# Redesigning a minibinder against a Bacillota HPt domain-containing protein

Target, an HPt domain-containing protein: MVKRKMDIEAALSHLGGSKPLFDTLISGFYNQYSHVDDDIKKLLVTGNQEDARLLAHSIKGLSGNLGATELVEKSKALEVAIESDLNTKASDLKAFSKALNEVLEEIVRLLDEVDDAYEEWT

Starting binder, 77 residues: SDVRERFRAVLYRRARRALRRASSRPDLAPLRRALEQVVTALARVIESGGEDSDEEVQRLLTRAITVLFSLEEALRQ

A model of the two together, with the target as the first chain:
Amino acid sequence: MVKRKMDIEAALSHLGGSKPLFDTLISGFYNQYSHVDDDIKKLLVTGNQEDARLLAHSIKGLSGNLGATELVEKSKALEVAIESDLNTKASDLKAFSKALNEVLEEIVRLLDEVDDAYEEWT
Amino acid sequence: SDVRERFRAVLYRRARRALRRASSRPDLAPLRRALEQVVTALARVIESGGEDSDEEVQRLLTRAITVLFSLEEALRQ
Repeated sequence: MVKRKMDIEAALSHLGGSKPLFDTLISGFYNQYSHVDDDIKKLLVTGNQEDARLLAHSIKGLSGNLGATELVEKSKALEVAIESDLNTKASDLKAFSKALNEVLEEIVRLLDEVDDAYEEWT
Repeated sequence: SDVRERFRAVLYRRARRALRRASSRPDLAPLRRALEQVVTALARVIESGGEDSDEEVQRLLTRAITVLFSLEEALRQ
């Protein structure tokens, strides 16, 4: 049974079927953003609302490139909650963090898959 | 942090495999040497500092990611 948090076929299609570019994209995302939920929280706590919104906005776009549909949805909800100063910000951040961690776990699993898995995708 | 250790371990294992495969490809020596150098630099920085938020570690990982997957693609050809 495949419980993917990423639409790998869609993401690969945008990259022309290139597994090396896909591996670069998901590794780069992990390297840059594995702590981004904590970063957003710190920005909110220190009153940097616009920086927090911009970061959530960035994750929304990047997660779309990864085919990470749930992370897109939670990023959008979090961005709206920050922009409109909704009292749901804490719960939206918690949902965002959960979706983020699921994507991070999937990235590690995908990177750990051997060259045989790559052949299945092309 | 456990996920972060797994991430690095996976990249390290892939890097070692790519380096072994490149040993029979003298045409890929520049990429092989670049990967060897960045992996060595990463090991030294991580051993001495140990902080994952270090900008130097992040820059070296970015370079390692690029070189590794470029070498893997070249090995497929």

The site is mostly helical. Binder helix 1 lies across the target's hydrophobic Tyr30, Val108 and Leu111, which are bordered by acidic Asp23, Glu105 and Asp112. Binder helix 3 follows the target from Pro20 to Asn31. All structures and outcomes here come from computation, not measurement.

## Phe7 to Trp, Arg14 to Phe, Ile65 to Leu

This variant has tryptophan in place of Phe7, phenylalanine in place of Arg14 and leucine in place of Ile65. On the target, Phe7 touches Ser27, Tyr30 and Leu111, Arg14 pairs with Asp23, and Ile65 meets Thr24, Ser27 and Asn31.

Versus the starting design, it is predicted to be a far weaker binder. It cannot be placed reliably on the target, and no single change can be blamed.

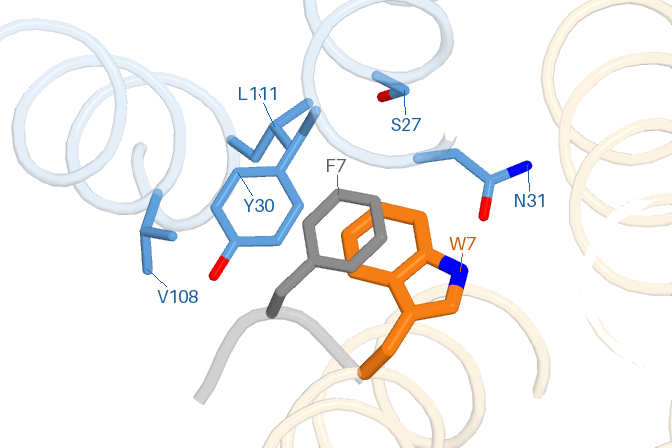
Tryptophan (orange) in place of Phe7 (gray), overlaid on the earlier pose, with target Ser27, Tyr30 and Leu111 (blue). The close-ups each come from a single predicted structure, whose polar contacts are dashed; the text goes by what most predictions agree on, which may be fewer bonds.

## Val3 to Ile, Val10 to Arg, Gln58 to Tyr

Here the binder has isoleucine in place of Val3, arginine in place of Val10 and tyrosine in place of Gln58. The originals contact target Tyr30 and Glu105, Leu111 and Asp112, and Asn31, respectively.

Introducing these changes lowers predicted affinity. Ile3 adds target Leu104 and Val108, and Tyr58 adds target Gln32. Arg10 forms a salt bridge with target Asp112 but leaves Leu111, a possible cost that is not isolated here.

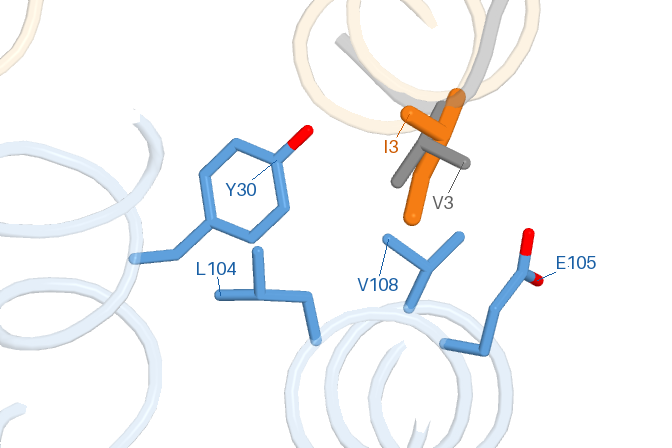
Isoleucine in place of Val3, with target Tyr30, Leu104, Glu105 and Val108.

## Arg14 to Met

Methionine goes in place of Arg14, which sits near target Lys19, pairs with Asp23 and hydrogen-bonds to the Leu111 backbone.

The modelled effect is to weaken binding. Methionine rests against target Leu111 but makes neither polar bond, suggesting that those bonds outweigh any repulsion from Lys19.

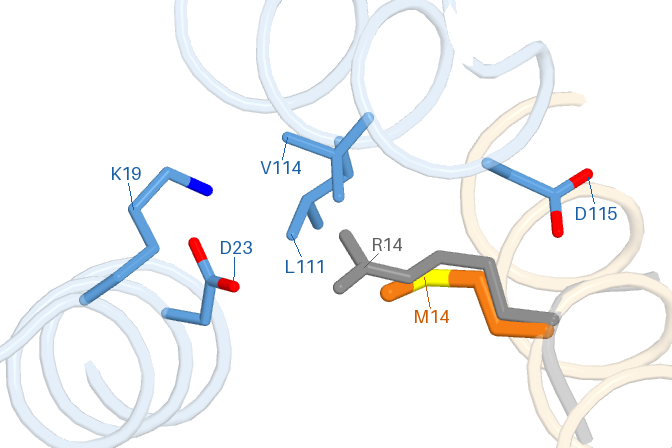
Methionine in place of Arg14, with target Lys19, Asp23 and Leu111.

## Val10 to Lys

Lysine goes in place of Val10, which lies against target Leu111 and Asp112.

Compared with the starting design, this variant is expected to bind far more weakly. No reliable bound arrangement emerges. Together with the arginine variant, this suggests that a long, charged side chain suits target Leu111 poorly.

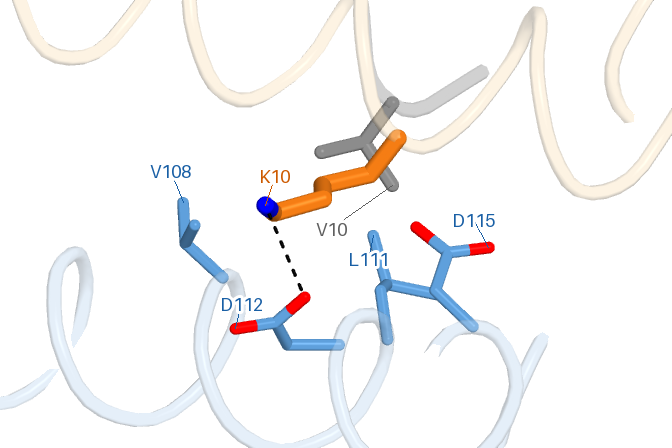
Lysine in place of Val10, with target Leu111 and Asp112.

## Val3 to Phe

Phenylalanine goes in place of Val3, which touches target Tyr30 and Glu105 and makes a backbone hydrogen bond with Tyr30.

The change keeps predicted affinity about level and is not retained. The ring reaches target Asn101, Leu104 and Val108, but the backbone bond disappears, as does binder Arg6's salt bridge to target Glu105. Gains and losses may cancel.

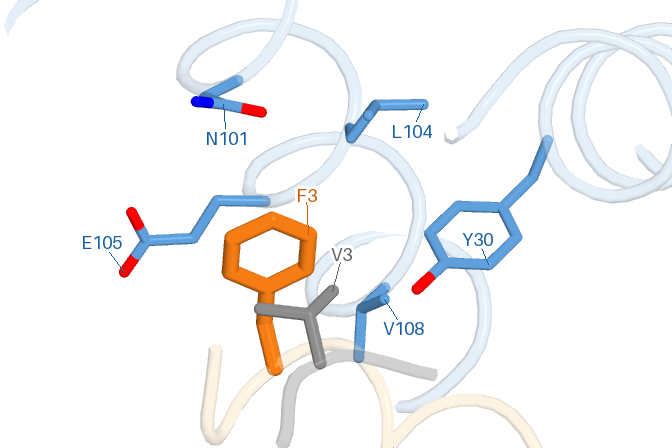
Phenylalanine in place of Val3, with target Tyr30, Asn101 and Leu104.

## Arg76 to Glu

Glutamate goes in place of Arg76, which hydrogen-bonds to target Tyr118 from the end of helix 3.

The computed effect is to strengthen binding, making this the best design so far. Glu76 has no lasting target contact, so contacts do not explain the gain.

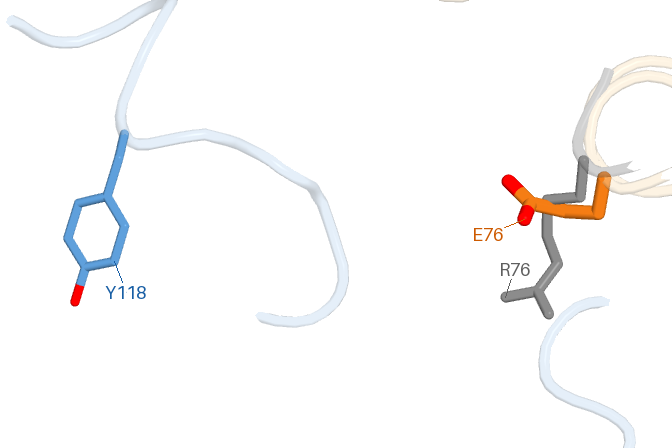
Glutamate in place of Arg76, with target Tyr118.

## Arg4 to Gln, Arg17 to Asn, Glu72 to Lys

This variant has glutamine in place of Arg4, asparagine in place of Arg17 and lysine in place of Glu72. Arg4 contacts target Tyr30 and His35, Arg17 now pairs with target Glu120, and Glu72 lies near target Asp23.

Versus the best design so far, it is predicted to be the weaker binder. Gln4 loses target His35, Asn17 trades its salt bridge for a hydrogen bond to target Asp115, and Lys72 meets target Tyr118. Binder Arg6 also loses its salt bridge, so reduced charge pairing may contribute.

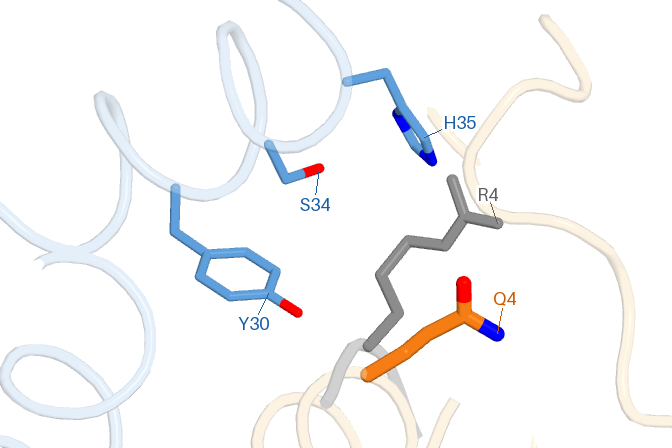
Glutamine in place of Arg4, with target Tyr30, Ser34 and His35.

## Arg13 to Asn, Arg17 to Lys, Phe69 to Tyr

The changes are asparagine in place of Arg13, lysine in place of Arg17 and tyrosine in place of Phe69. Arg13 pairs with target Asp112 and Asp115, and Arg17 with target Glu120, while Phe69 touches target Asp23 and Thr24.

Introducing them lowers modelled affinity. Tyr69 gains a hydrogen bond to target Ser27, but neither Asn13 nor Lys17 holds a contact. The lost salt bridges are a plausible cause.

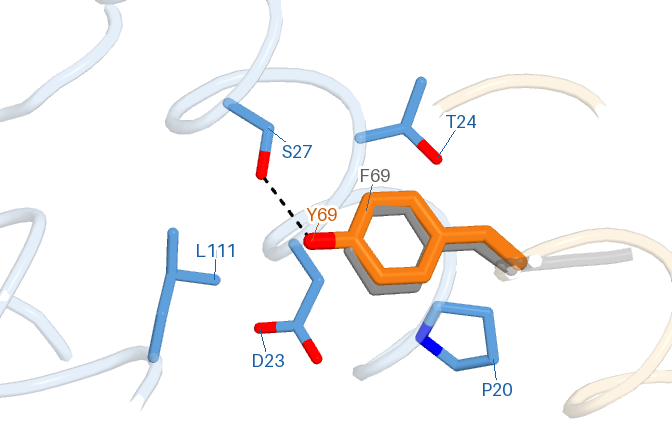
Tyrosine in place of Phe69, with target Asp23, Thr24 and Ser27.

## Val3 to Leu

Leucine goes in place of Val3, which touches target Glu105 and has its backbone hydrogen bond with Tyr30.

The predicted effect is to strengthen binding greatly, and the change is carried forward. Leu3 keeps those contacts and nestles against target Tyr30, Leu104 and Val108, although binder Arg4 loses some packing. Isoleucine and phenylalanine reach the same patch, so leucine's advantage probably lies in how its shape fits.

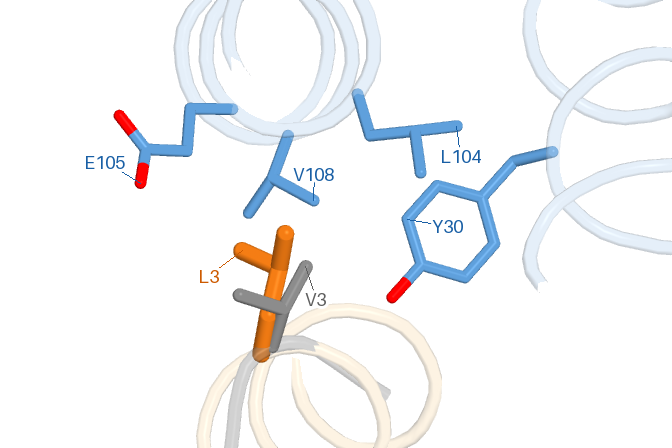
Leucine in place of Val3, with target Tyr30, Leu104 and Val108.

## Arg4 to Asp

Aspartate goes in place of Arg4, which now makes only a backbone hydrogen bond with target Tyr30.

Against the best design so far, this variant is expected to bind about equally well, and Arg4 stays. Asp4 adds hydrogen bonds to target Tyr30 and His35, which may only repay the cost of stripping water from its charge.

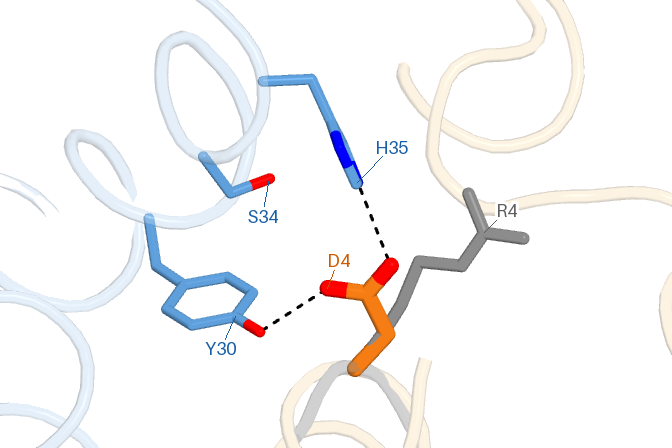
Aspartate in place of Arg4, with target Tyr30 and His35.

## Phe7 to Leu

Leucine goes in place of Phe7, which now sits among target Ser27, Tyr30, Val108 and Leu111.

This change sharply lowers computed affinity. Leu7 touches only target Tyr30 and Asn31, and binder Leu3 comes away from target Leu104, Glu105 and Val108. The phenyl ring appears to anchor this stretch of helix 1.

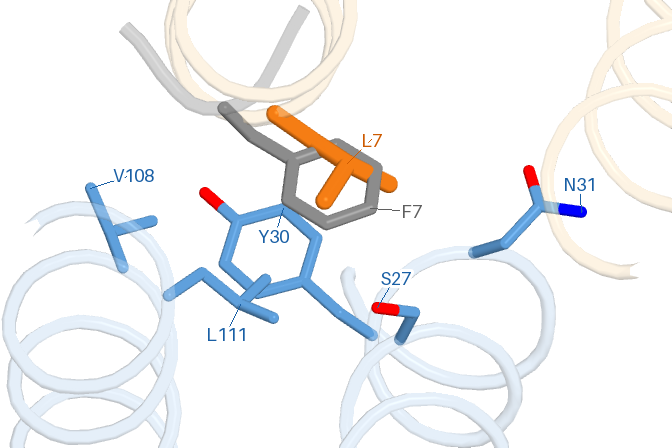
Leucine in place of Phe7, with target Tyr30, Asn31 and Leu111.

## Leu61 to Ala

Alanine goes in place of Leu61, a helix 3 residue resting on target Asn31.

Predicted binding stays much as it is, and Leu61 remains. Alanine only grazes target Asn31, while binder Gln58 still hydrogen-bonds to it in a different way. Leucine's bulk seems to add little against this polar residue.

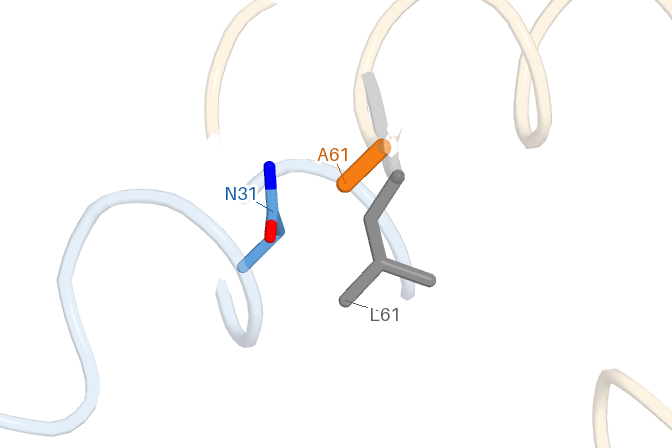
Alanine in place of Leu61, with target Asn31.

## Phe7 to His

Histidine goes in place of Phe7, the ring contacting target Ser27, Tyr30, Val108 and Leu111.

Versus the best design so far, this is the weaker binder in the prediction. His7 keeps target Tyr30 and hydrogen-bonds to Ser27, but loses Val108 and Leu111. A smaller, polar ring probably covers too little of the hydrophobic surface.

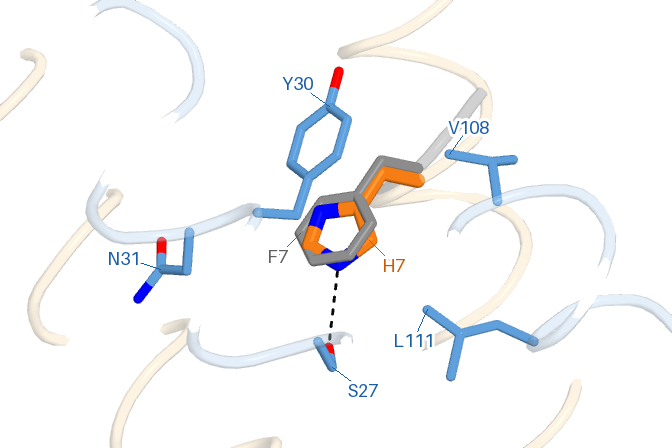
Histidine in place of Phe7, with target Ser27, Tyr30, Val108 and Leu111.

## Arg4 to Asp, Phe69 to Gly, Glu72 to Ala

This variant has aspartate in place of Arg4, glycine in place of Phe69 and alanine in place of Glu72. Arg4 has its backbone bond with target Tyr30, Phe69 touches target Asp23 and Thr24, and Glu72 sits near that same aspartate.

Introducing all three raises predicted affinity, and they are kept. Asp4 hydrogen-bonds to target Tyr30 and His35, Gly69 makes scant contact, and binder Ala72 and Glu76 settle against target Pro20. Since Asp4 alone makes little difference, less bulk and charge repulsion along helix 3 may help, though the contributions cannot be separated.

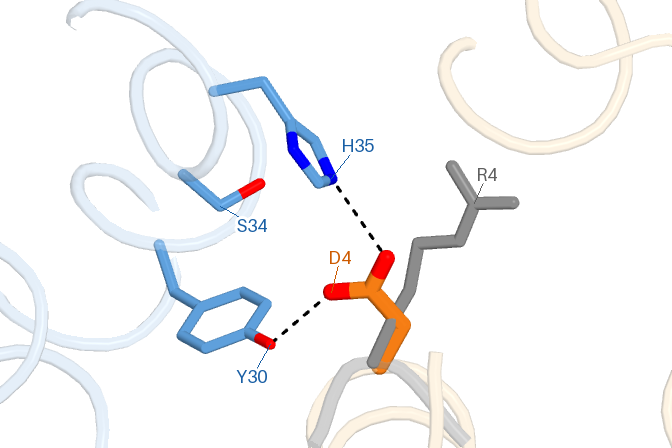
Aspartate in place of Arg4, with target Tyr30, Ser34 and His35.

## Gly50 to Glu

Glutamate goes in place of Gly50, a loop residue without a persistent target contact.

Modelled binding is essentially unaltered, and Gly50 stays. Binder Gln58 loses its backbone bond with target Asn31, but Glu50 itself seems too distant to matter.

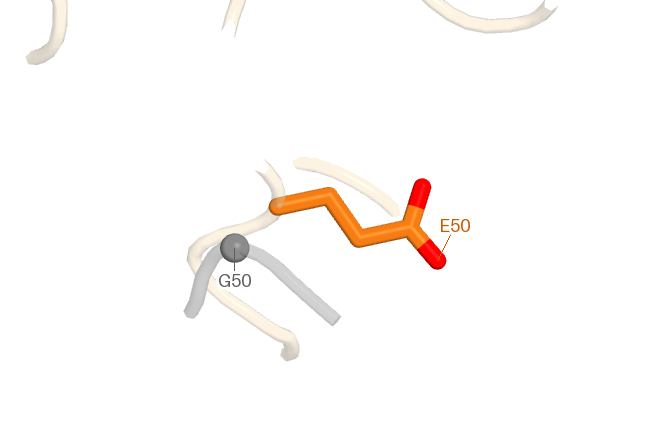
Glutamate in place of Gly50, with no target residue close enough to draw.

## Arg20 to Gln

Glutamine goes in place of Arg20, which lies on helix 1 without a regular target partner.

The variant is expected to bind about as well as the best design so far and is not kept. Glutamine finds no partner either, which likely explains the tie.

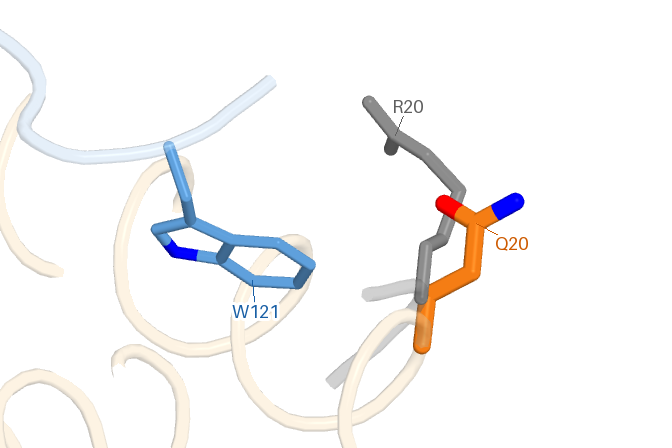
Glutamine in place of Arg20, with target Trp121.

## Glu76 to Asp

Aspartate goes in place of Glu76, which now touches target Pro20.

The change keeps computed affinity about the same, and Glu76 stays. The shorter acid only brushes target Pro20, suggesting that this contact matters little.

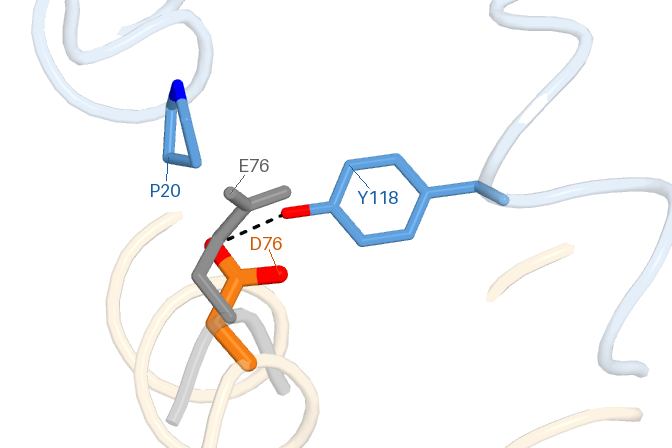
Aspartate in place of Glu76, with target Pro20 and Tyr118.

## The resulting design and what the target wants

The best design overall carries Leu3, Asp4, Gly69, Ala72 and Glu76. Its interface is modelled with confidence, and it is predicted to bind far better than the start.

Its sequence: SDLDERFRAVLYRRARRALRRASSRPDLAPLRRALEQVVTALARVIESGGEDSDEEVQRLLTRAITVLGSLAEALEQ

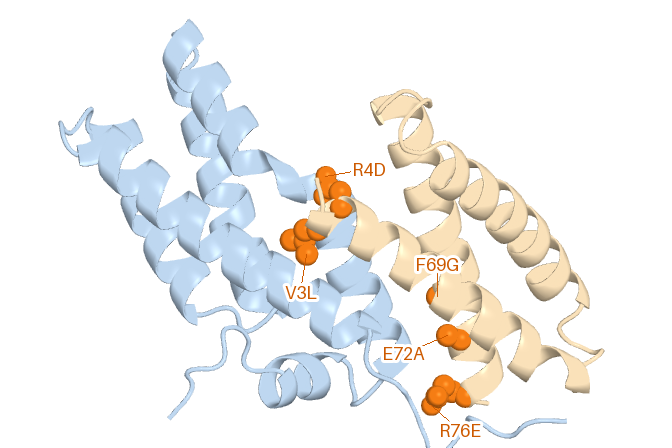
The final complex, with the target pale blue, the binder pale orange and side chains that differ from the start as orange spheres.

The predictions favor a hydrophobic core on binder helix 1: leucine at position 3, phenylalanine at 7 and compact valine at 10, together covering target Tyr30, Leu104, Val108 and Leu111. Beside it, they favor arginine at 14 for target Asp23, and probably at 13 for target Asp112.

On helix 3, Gln58, Thr62 and Ile65 remain against target Asn31, and position 61 tolerates alanine. Near target Pro20, the predictions favor an acid over arginine at 76, and small residues at 69 and 72, tested only together and with Asp4. They argue against a smaller or polar side chain at 7, a long positive one at 10, and giving up salt bridges to the target's acidic border.